Nanobody design against an AMP-binding domain-containing protein from Hyphomicrobium

Target sequence, possibly a single domain of the protein: MRKSIGTSAALDIIGDFQDVLRDRLYEFEKCKDASPAAQFKVLHDLSTTAETLGLLELALASERLVYQLRYDPDAPYDSDLSAAVVDAGGRAIHAIEDYLRHASH

Starting nanobody, numbered sequentially along the chain: QVQLQESGGGLVQPGGSLRLSCAASGDSFSLNVMGWYRQAPGHQRELVAVKSLSGSTEYTESVKGRFTISRDNARKMVYLQMNSLKPEDTAVYYCNAKLLAPVGGRYRLVDYWGQGTQVTVSS

This is the structural model for those sequences.
């Protein structure tokens, strides 16, 4: 996270990305019974959002699940890997929320 | 931790209108999606409308064009404007919120439900 920003425009951009991340995580939870093509699209969008924001843990968790889906196409995705994605996403959102709260003081 | 309180239900004639309101209280800074579900006697609870934090909406087919969901994130409110009501809209309407919450040391998407409000459309 960049400490030198501190302008209201930069805080608005970070807030917008947080909202996108929340929507991506909701769509991820919805897609567990979706087609493999839909699942890959959702995971790609989530991974791209995570990389743009420098959220390494979320990006890695997303890529692990993509790999599992590719190697076992008969299973929609591993429940432990899926839970890891949601957990990493929640930690990322909480950290961004804390950053925004302190930056506005 | 989150409590949801519905209001605005009641008895109305076919073709009438009602506006449902739902207030969220407690720790709700992580709310992702808020919405409305309904359950008629002998049926499973079904989605009516949802609205995400970024503004995306989804409606069940039978209410499209008649119902409008809106959301006030600052006041932690969600509303359902129901126009052109039909007898088949008769149900208990439940407010729902989904939020990321820590459960057992991991974040999970958790559903919270209101107590429900009765909507009855009868001639």
């Amino acid at each position: 996270m960049r400490k030198s920003i501190g302008t209201s425009a930069a805080l608005d951009i970070i807030g917008d990305f947080q909202d996108v991340l929340r929507d991506r995580l909701y769509e991820f939870e919805k897609c567990k019974d979706a087609s493999p093509a839909a699942q890959f699209k959702v995971l790609h969008d989530l991974s791209t959002t995570a990389e743009t924001l420098g959220l390494l843990e979320l990006a890695l968790a997303s890529e692990r699940l993509v790999y599992q889906l590719r190697y076992d196409p008969d299973a929609p995705y591993d429940s432990d890997l899926s839970a890891a994605v949601v957990d990493a996403g929640g930690r990322a959102i909480h950290a961004i929320e804390d950053y925004l709260r302190h930056a506005s003081h | 931790q989150v409590q949801l309180q519905e209001s605005g239900g009641g008895l109305v004639q076919p073709g009438g209108s009602l506006r449902l309101s739902c207030a969220a209280s407690g720790d709700s800074f992580s709310l992702n999606v808020m919405g409305w579900y309904r359950q008629a006697p002998g049926h499973q609870r079904e989605l009516v409308a949802v609205k995400s934090l970024s503004g995306s909406t989804e409606y069940t087919e039978s209410v499209k064009g008649r119902f409008t969901i809106s959301r006030d994130n600052a006041r932690k409110m969600v509303y359902l404007q129901m126009n052109s009501l039909k007898p088949e809209d008769t149900a208990v309407y439940y407010c729902n919120a989904k939020l990321l919450a820590p459960v057992g040391g991991r974040y999970r998407l958790v559903d919270y439900w209101g107590q429900g409000t009765q909507v009855t459309v009868s001639s």

All structures and binding outcomes described here were predicted by computer rather than measured.

Round 1 applied Phe29Tyr + Arg106Ile to the starting nanobody, the first parent. The backbone of Phe29, in CDR1, hydrogen-bonded to target Arg22, while Arg106, in CDR3, touched target Ala83 and formed a salt bridge with Asp87. The predicted effect on binding was strongly negative. No reliable complex emerged, and the pair was dropped. Losing the polar contact with Asp87 may have mattered, but neither change was tested alone.

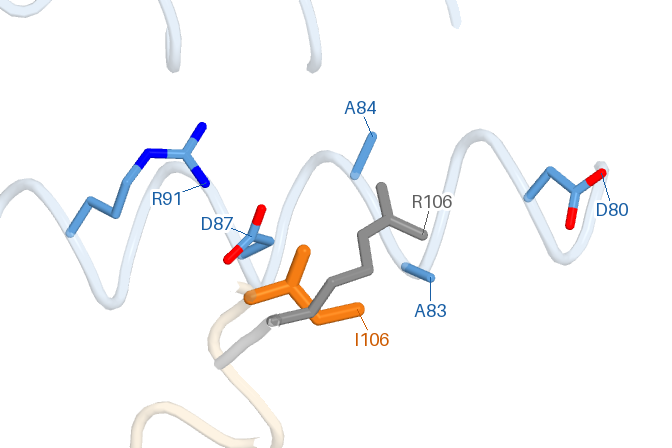
Arg106Ile overlaid on the parent's pose near target Ala83 and Asp87, with the old side chain gray, the new one orange and target residues blue. Each close-up shows one of several predicted models, with close polar atoms joined by dashes; the text counts only contacts that most of the models share.

Round 2 made Ser30Thr in CDR1, where the serine only grazed target Arg22. The variant was predicted to engage the target about as tightly as the parent did. Threonine rested against Arg22, but binder Leu53 lost its contact with that residue, so the two effects may have cancelled. Ser30 stayed.

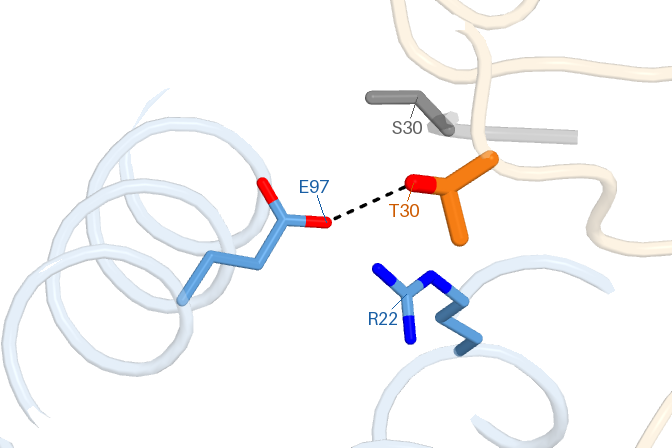
Ser30Thr with target Arg22 and Glu97.

Round 3 combined Phe29Tyr + Tyr107Phe. Phe29 had its backbone bond to target Arg22, and Tyr107, in CDR3, lay against target Asp87, Gly90, Arg91 and His94, with a backbone hydrogen bond to Asp87. The modelled interaction lost a great deal of strength against the parent. The variant could not be placed with confidence and was discarded. Either the added hydroxyl at 29 or the missing one at 107 could have been responsible.

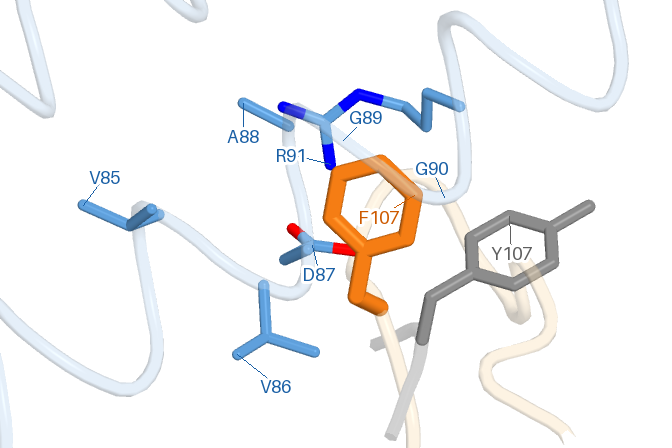
Tyr107Phe overlaid on the parent's pose, beside target Asp87, Gly90 and Arg91.

Round 4 made Leu109Phe in CDR3, where the leucine touched target Tyr26 and Glu29. Versus the parent, the variant was predicted to bind better. Phenylalanine kept both contacts and also reached target Leu25 and Val86, while binder Asn32 gained a hydrogen bond to target Arg22. The larger ring probably covered more hydrophobic surface between the two helical stretches of the site. This design became the parent.

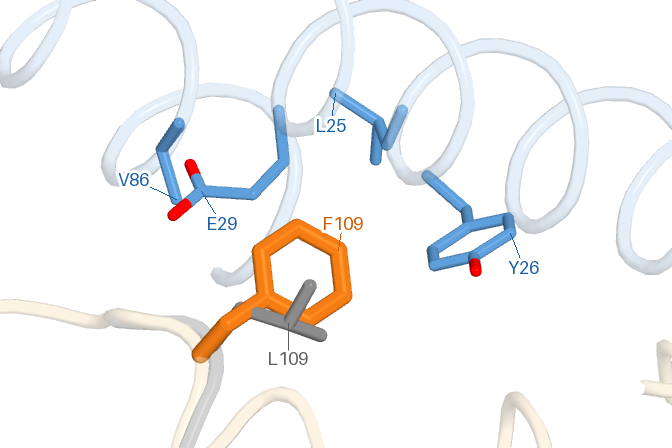
Leu109Phe with target Leu25, Tyr26, Glu29 and Val86.

Round 5 made Ser54Phe in CDR2, replacing a serine that hydrogen-bonded to target Asp23. With this change in place, predicted binding fell. Phenylalanine touched target Asp19, Val20 and Asp23, but its only hydrogen bond to Asp23 involved the backbone, and binder Leu100 lost contact with target Gly90. The extra packing apparently did not repay the loss of a hydroxyl beside this acidic patch. Ser54 stayed.

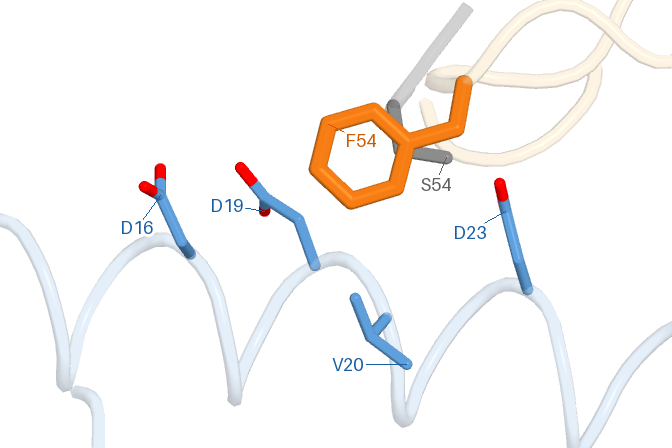
Ser54Phe with target Asp19, Val20 and Asp23.

Round 6 tried Arg106Tyr + Phe109Asn. Arg106 was salt-bridged to target Asp87, and Phe109 sat against target Leu25, Tyr26, Glu29 and Val86. Had the pair been adopted, the target would have been held far more weakly, according to the prediction. There was no dependable pose to inspect. A small polar asparagine seemed a poor match for that largely hydrophobic patch, though the tyrosine may also have contributed.

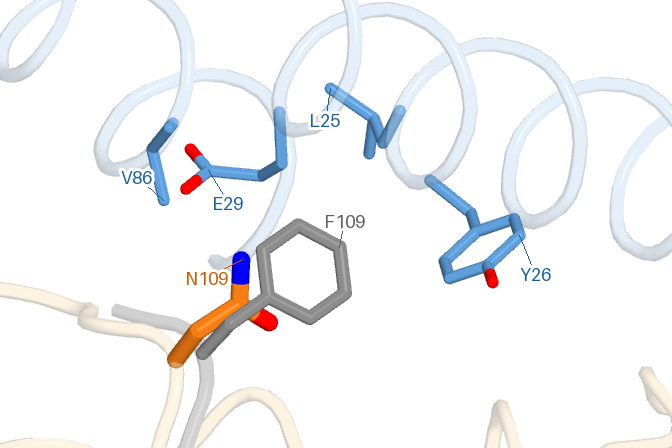
Phe109Asn with target Leu25, Tyr26, Glu29 and Val86.

Round 7 made Tyr107Pro, replacing the residue that lay along the target helix from Asp87 to His94. The computed effect on binding was severely negative, and no credible complex formed. Proline lacks both the aromatic ring and a backbone NH, so it may have removed the packing and disturbed the hydrogen bond to Asp87 together. The parent was kept.

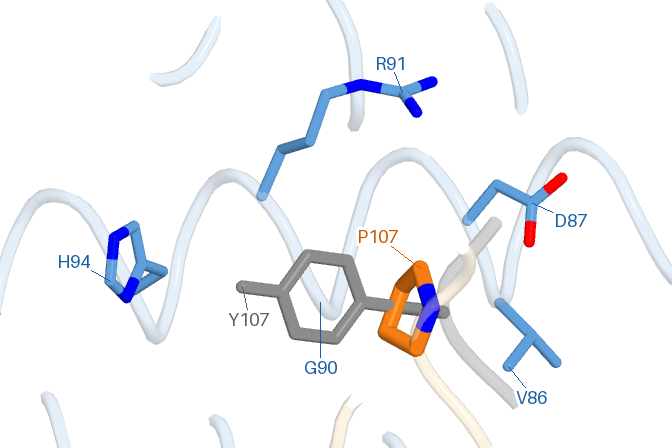
Tyr107Pro with target Asp87, Gly90, Arg91 and His94.

Round 8 tried Asn32Arg + Phe109Leu. Asn32, in CDR1, touched and hydrogen-bonded to target Arg22, while Phe109 covered the patch around target Leu25 and Val86. This binder was expected to engage the target far less tightly than the parent did. It had no trustworthy pose and was dropped. Because restoring Leu109 left Asn32Arg as the only difference from the starting design, which did have a pose, the arginine was the likely cause, perhaps through crowding or repulsion at Arg22.

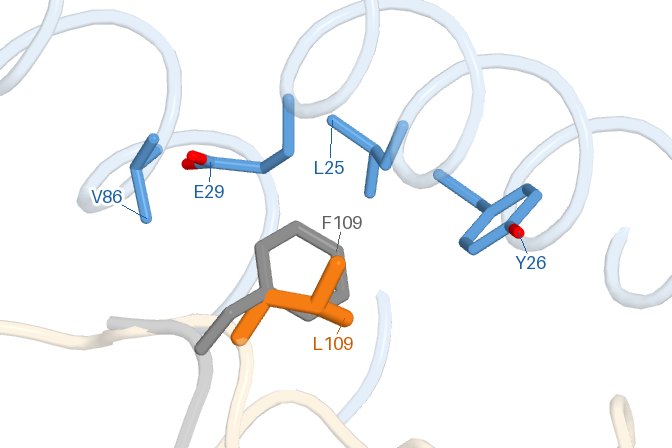
Phe109Leu with target Leu25, Tyr26, Glu29 and Val86.

Round 9 made Arg106His at the salt bridge to target Asp87. The predicted interaction roughly kept the strength of the parent's. Histidine touched and hydrogen-bonded to Asp87, and contact with target Val86 passed from binder Phe109 to Tyr107. A hydrogen bond seemed able to stand in for the charge pair, but Arg106 was retained.

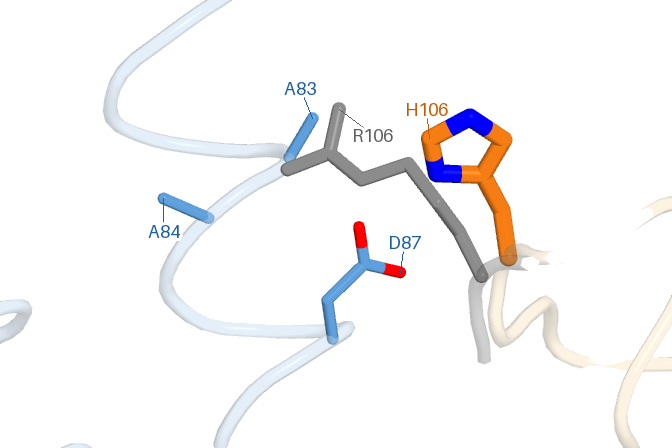
Arg106His with target Ala83, Ala84 and Asp87.

Round 10 made Leu100Tyr in CDR3, where the leucine rested on target Gly90. With tyrosine in place, modelled binding fell sharply, leaving no reliable placement. Glycine lets a partner come very close to a helix, and the longer, rigid tyrosine probably did not fit the space that leucine occupied. Leu100 stayed.

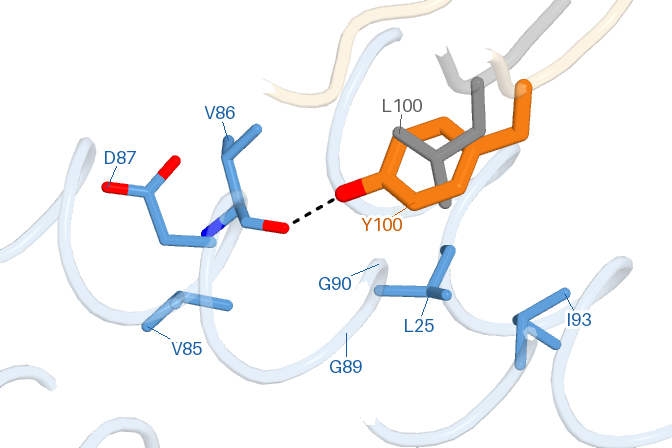
Leu100Tyr with target Val86, Gly89, Gly90 and Ile93.

Round 11 made Tyr107Met, at the position touching target Asp87, Gly90, Arg91 and His94. The prediction was that adopting it would leave the target held much more weakly. No convincing complex was found, and the change was rejected. Methionine can still make backbone hydrogen bonds, which suggested that the tyrosine side chain itself mattered, perhaps as a flat surface against the helix.

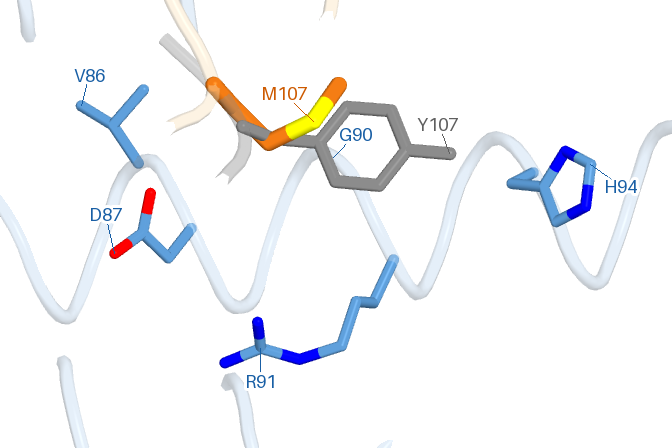
Tyr107Met with target Asp87, Gly90, Arg91 and His94.

Round 12 combined Ser52Glu + Leu100Tyr. Ser52, in CDR2, hydrogen-bonded to target Asp23, and Leu100 touched target Gly90. Versus the parent, the pair was computed to bind far worse. It gave no clear pose and was set aside. Leu100Tyr had done the same alone, so the glutamate could not be judged, although an acid beside Asp23 would risk repulsion.

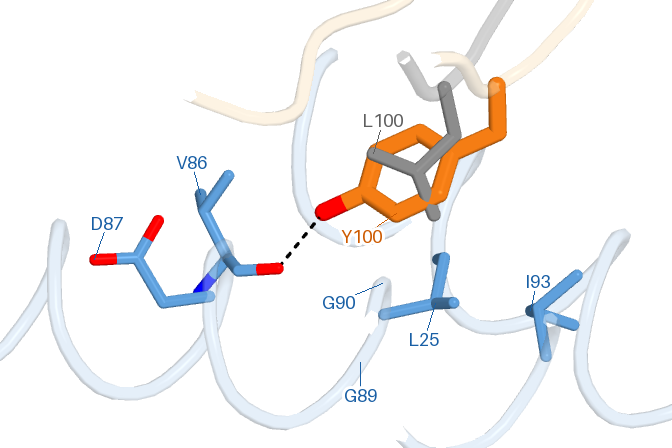
Leu100Tyr with target Leu25, Val86, Gly90 and Ile93.

Round 13 tried Tyr107Arg + Phe109Ile, replacing one ring that lay by target Gly90 and Arg91 and another by target Leu25 and Tyr26. The effect on predicted binding was strongly negative. The variant could not be positioned reliably and was dropped. Losing both rings probably removed much of the CDR3 packing, though the share due to each was unknown.

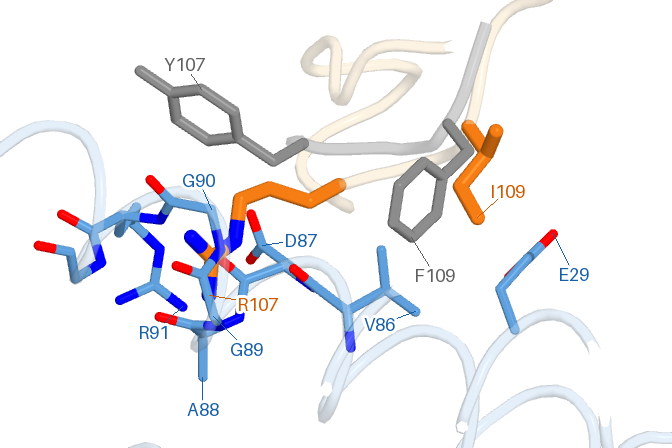
Tyr107Arg + Phe109Ile overlaid on the parent's pose, near target Glu29, Val86, Asp87 and Arg91.

Round 14 made Val33Arg in CDR1, where the valine leaned on target Tyr26. The resulting binder was predicted to engage the target less tightly than the parent did. Arginine still touched Tyr26, so the contacts did not explain the decline. Confining a long, charged side chain there may have carried a cost. Val33 stayed.

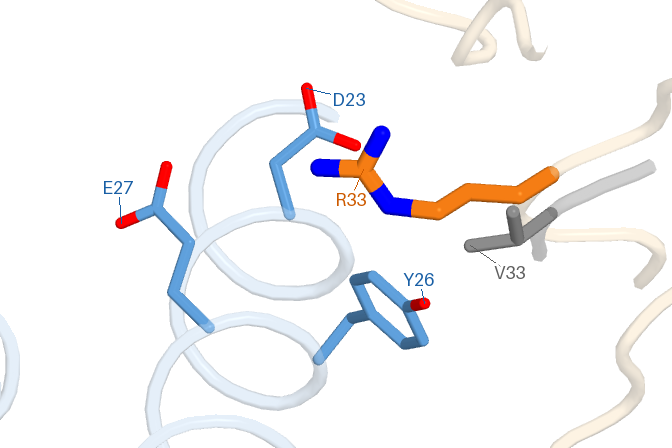
Val33Arg with target Asp23, Tyr26 and Glu27.

Round 15 tried Val33Gly + Phe109Val. Both original residues touched target Tyr26, and Phe109 also reached target Leu25, Glu29 and Val86. The computed interaction lost strength against the parent. Glycine scarcely reached Tyr26, the new valine kept only Glu29, and binder Asn32 lost its hydrogen bond to target Arg22. Thinner packing around Tyr26 was the likely reason, and the pair was not kept.

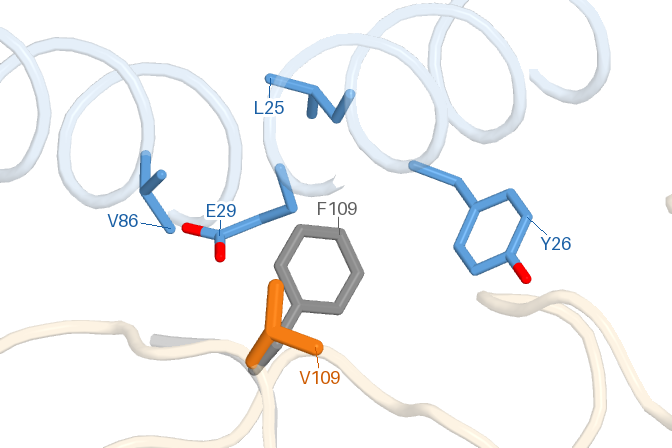
Phe109Val with target Leu25, Tyr26, Glu29 and Val86.

Round 16 made Phe109Gly, at the position spanning target Leu25, Tyr26, Glu29 and Val86. Versus the parent, it bound far worse in the prediction, with no believable pose. Removing the side chain presumably left the patch uncovered and may have loosened CDR3. Phe109 stayed.

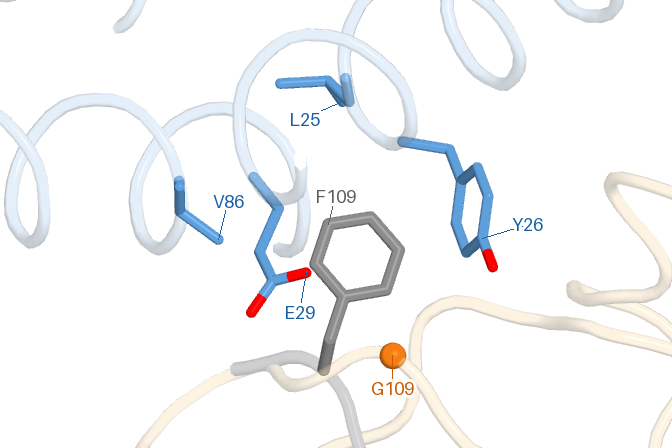
Phe109Gly with target Leu25, Tyr26, Glu29 and Val86.

Round 17 made Ser54Thr, at the serine hydrogen-bonded to target Asp23. With threonine in place, predicted binding rose. It kept that bond, added a backbone hydrogen bond to Asp23, and touched target Asp19, Val20 and Asp23. Binder Leu53 also gained a backbone hydrogen bond to Asp23. Threonine seemed to supply the packing that phenylalanine had offered without giving up the hydroxyl. This design became the parent.

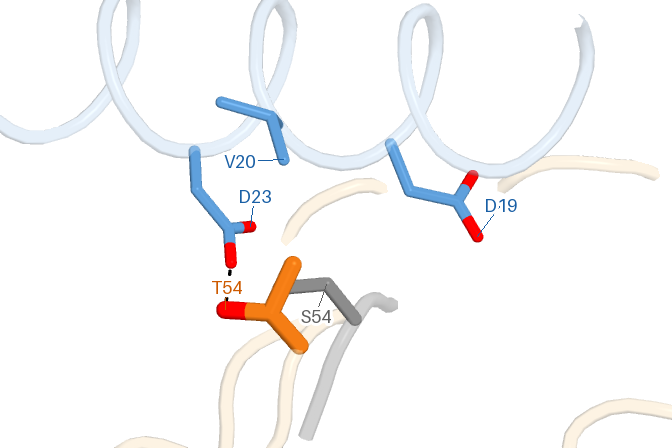
Ser54Thr with target Asp19, Val20 and Asp23.

Round 18 combined Ser52Tyr + Arg108Met. Ser52 hydrogen-bonded to target Asp23, while Arg108, in CDR3, only brushed target Val86. If the pair were adopted, the target was expected to be held more tightly. Tyr52 traded the hydrogen bond for packing against target Asp23, Tyr26 and Glu27, and Met108 remained marginal. Binder Leu31 replaced Asn32 in packing against target Arg22, and Thr54 lost its packing against Asp23 but kept its hydrogen bonds. The contacts pointed to the tyrosine's broader surface, but neither change was isolated. Both were kept.

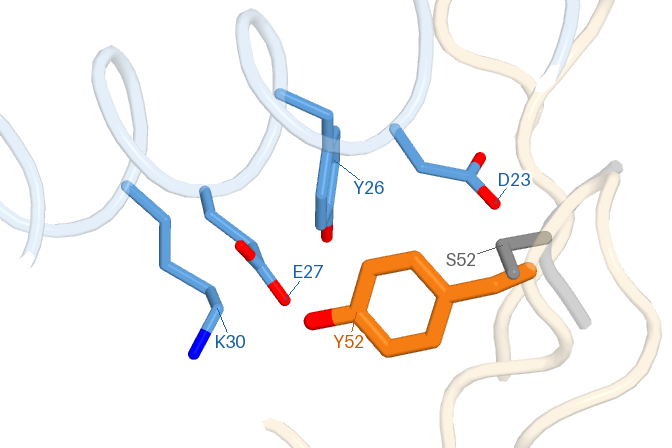
Ser52Tyr with target Asp23, Tyr26, Glu27 and Lys30.

The best design overall carried Ser52Tyr + Ser54Thr + Arg108Met + Leu109Phe. It was predicted to bind far better than the starting nanobody, with moderate confidence in the modelled interface.

Final sequence: QVQLQESGGGLVQPGGSLRLSCAASGDSFSLNVMGWYRQAPGHQRELVAVKYLTGSTEYTESVKGRFTISRDNARKMVYLQMNSLKPEDTAVYYCNAKLLAPVGGRYMFVDYWGQGTQVTVSS

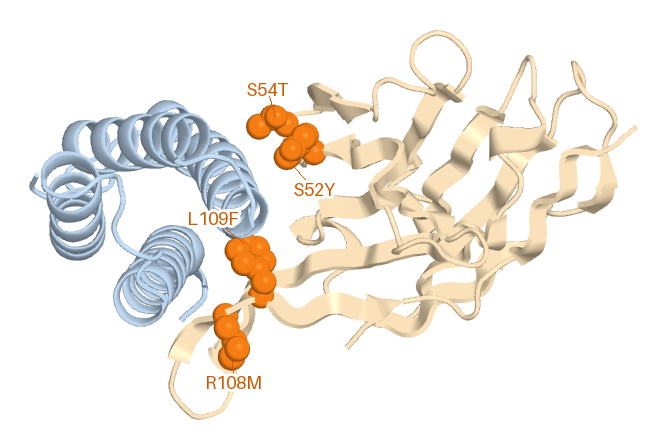
The final complex, with the target pale blue, the binder pale orange and side chains that differ from the start as orange spheres.

The predictions favored a binder that laid aromatic side chains against the target's helices. In CDR3, this meant Phe109 across target Leu25, Tyr26, Glu29 and Val86, and Tyr107 against target Gly90 and Arg91 with a backbone hydrogen bond to Asp87. Leucine suited position 100, over Gly90, while position 106 accepted either arginine or histidine beside Asp87.

In CDR2, the predictions favored a small hydroxyl-bearing residue at 54, preferably threonine, bonded to target Asp23. Tyrosine at 52 was also favored, though tested only alongside Met108. In CDR1, the compact, hydrophobic Val33 suited target Tyr26. Binder Val50 and Lys98 also touched Tyr26, Leu53 lay against target Asp19 and Arg22, and Glu58 formed a salt bridge with target Lys30, but none of these four was varied.

The predictions argued against arginine at binder positions 32 or 33, phenylalanine at 54, tyrosine at 100, loss of the ring at 107, and small side chains at 109. Phe29Tyr appeared only in pairs that fared badly, so it remained suspect without being shown to be the cause.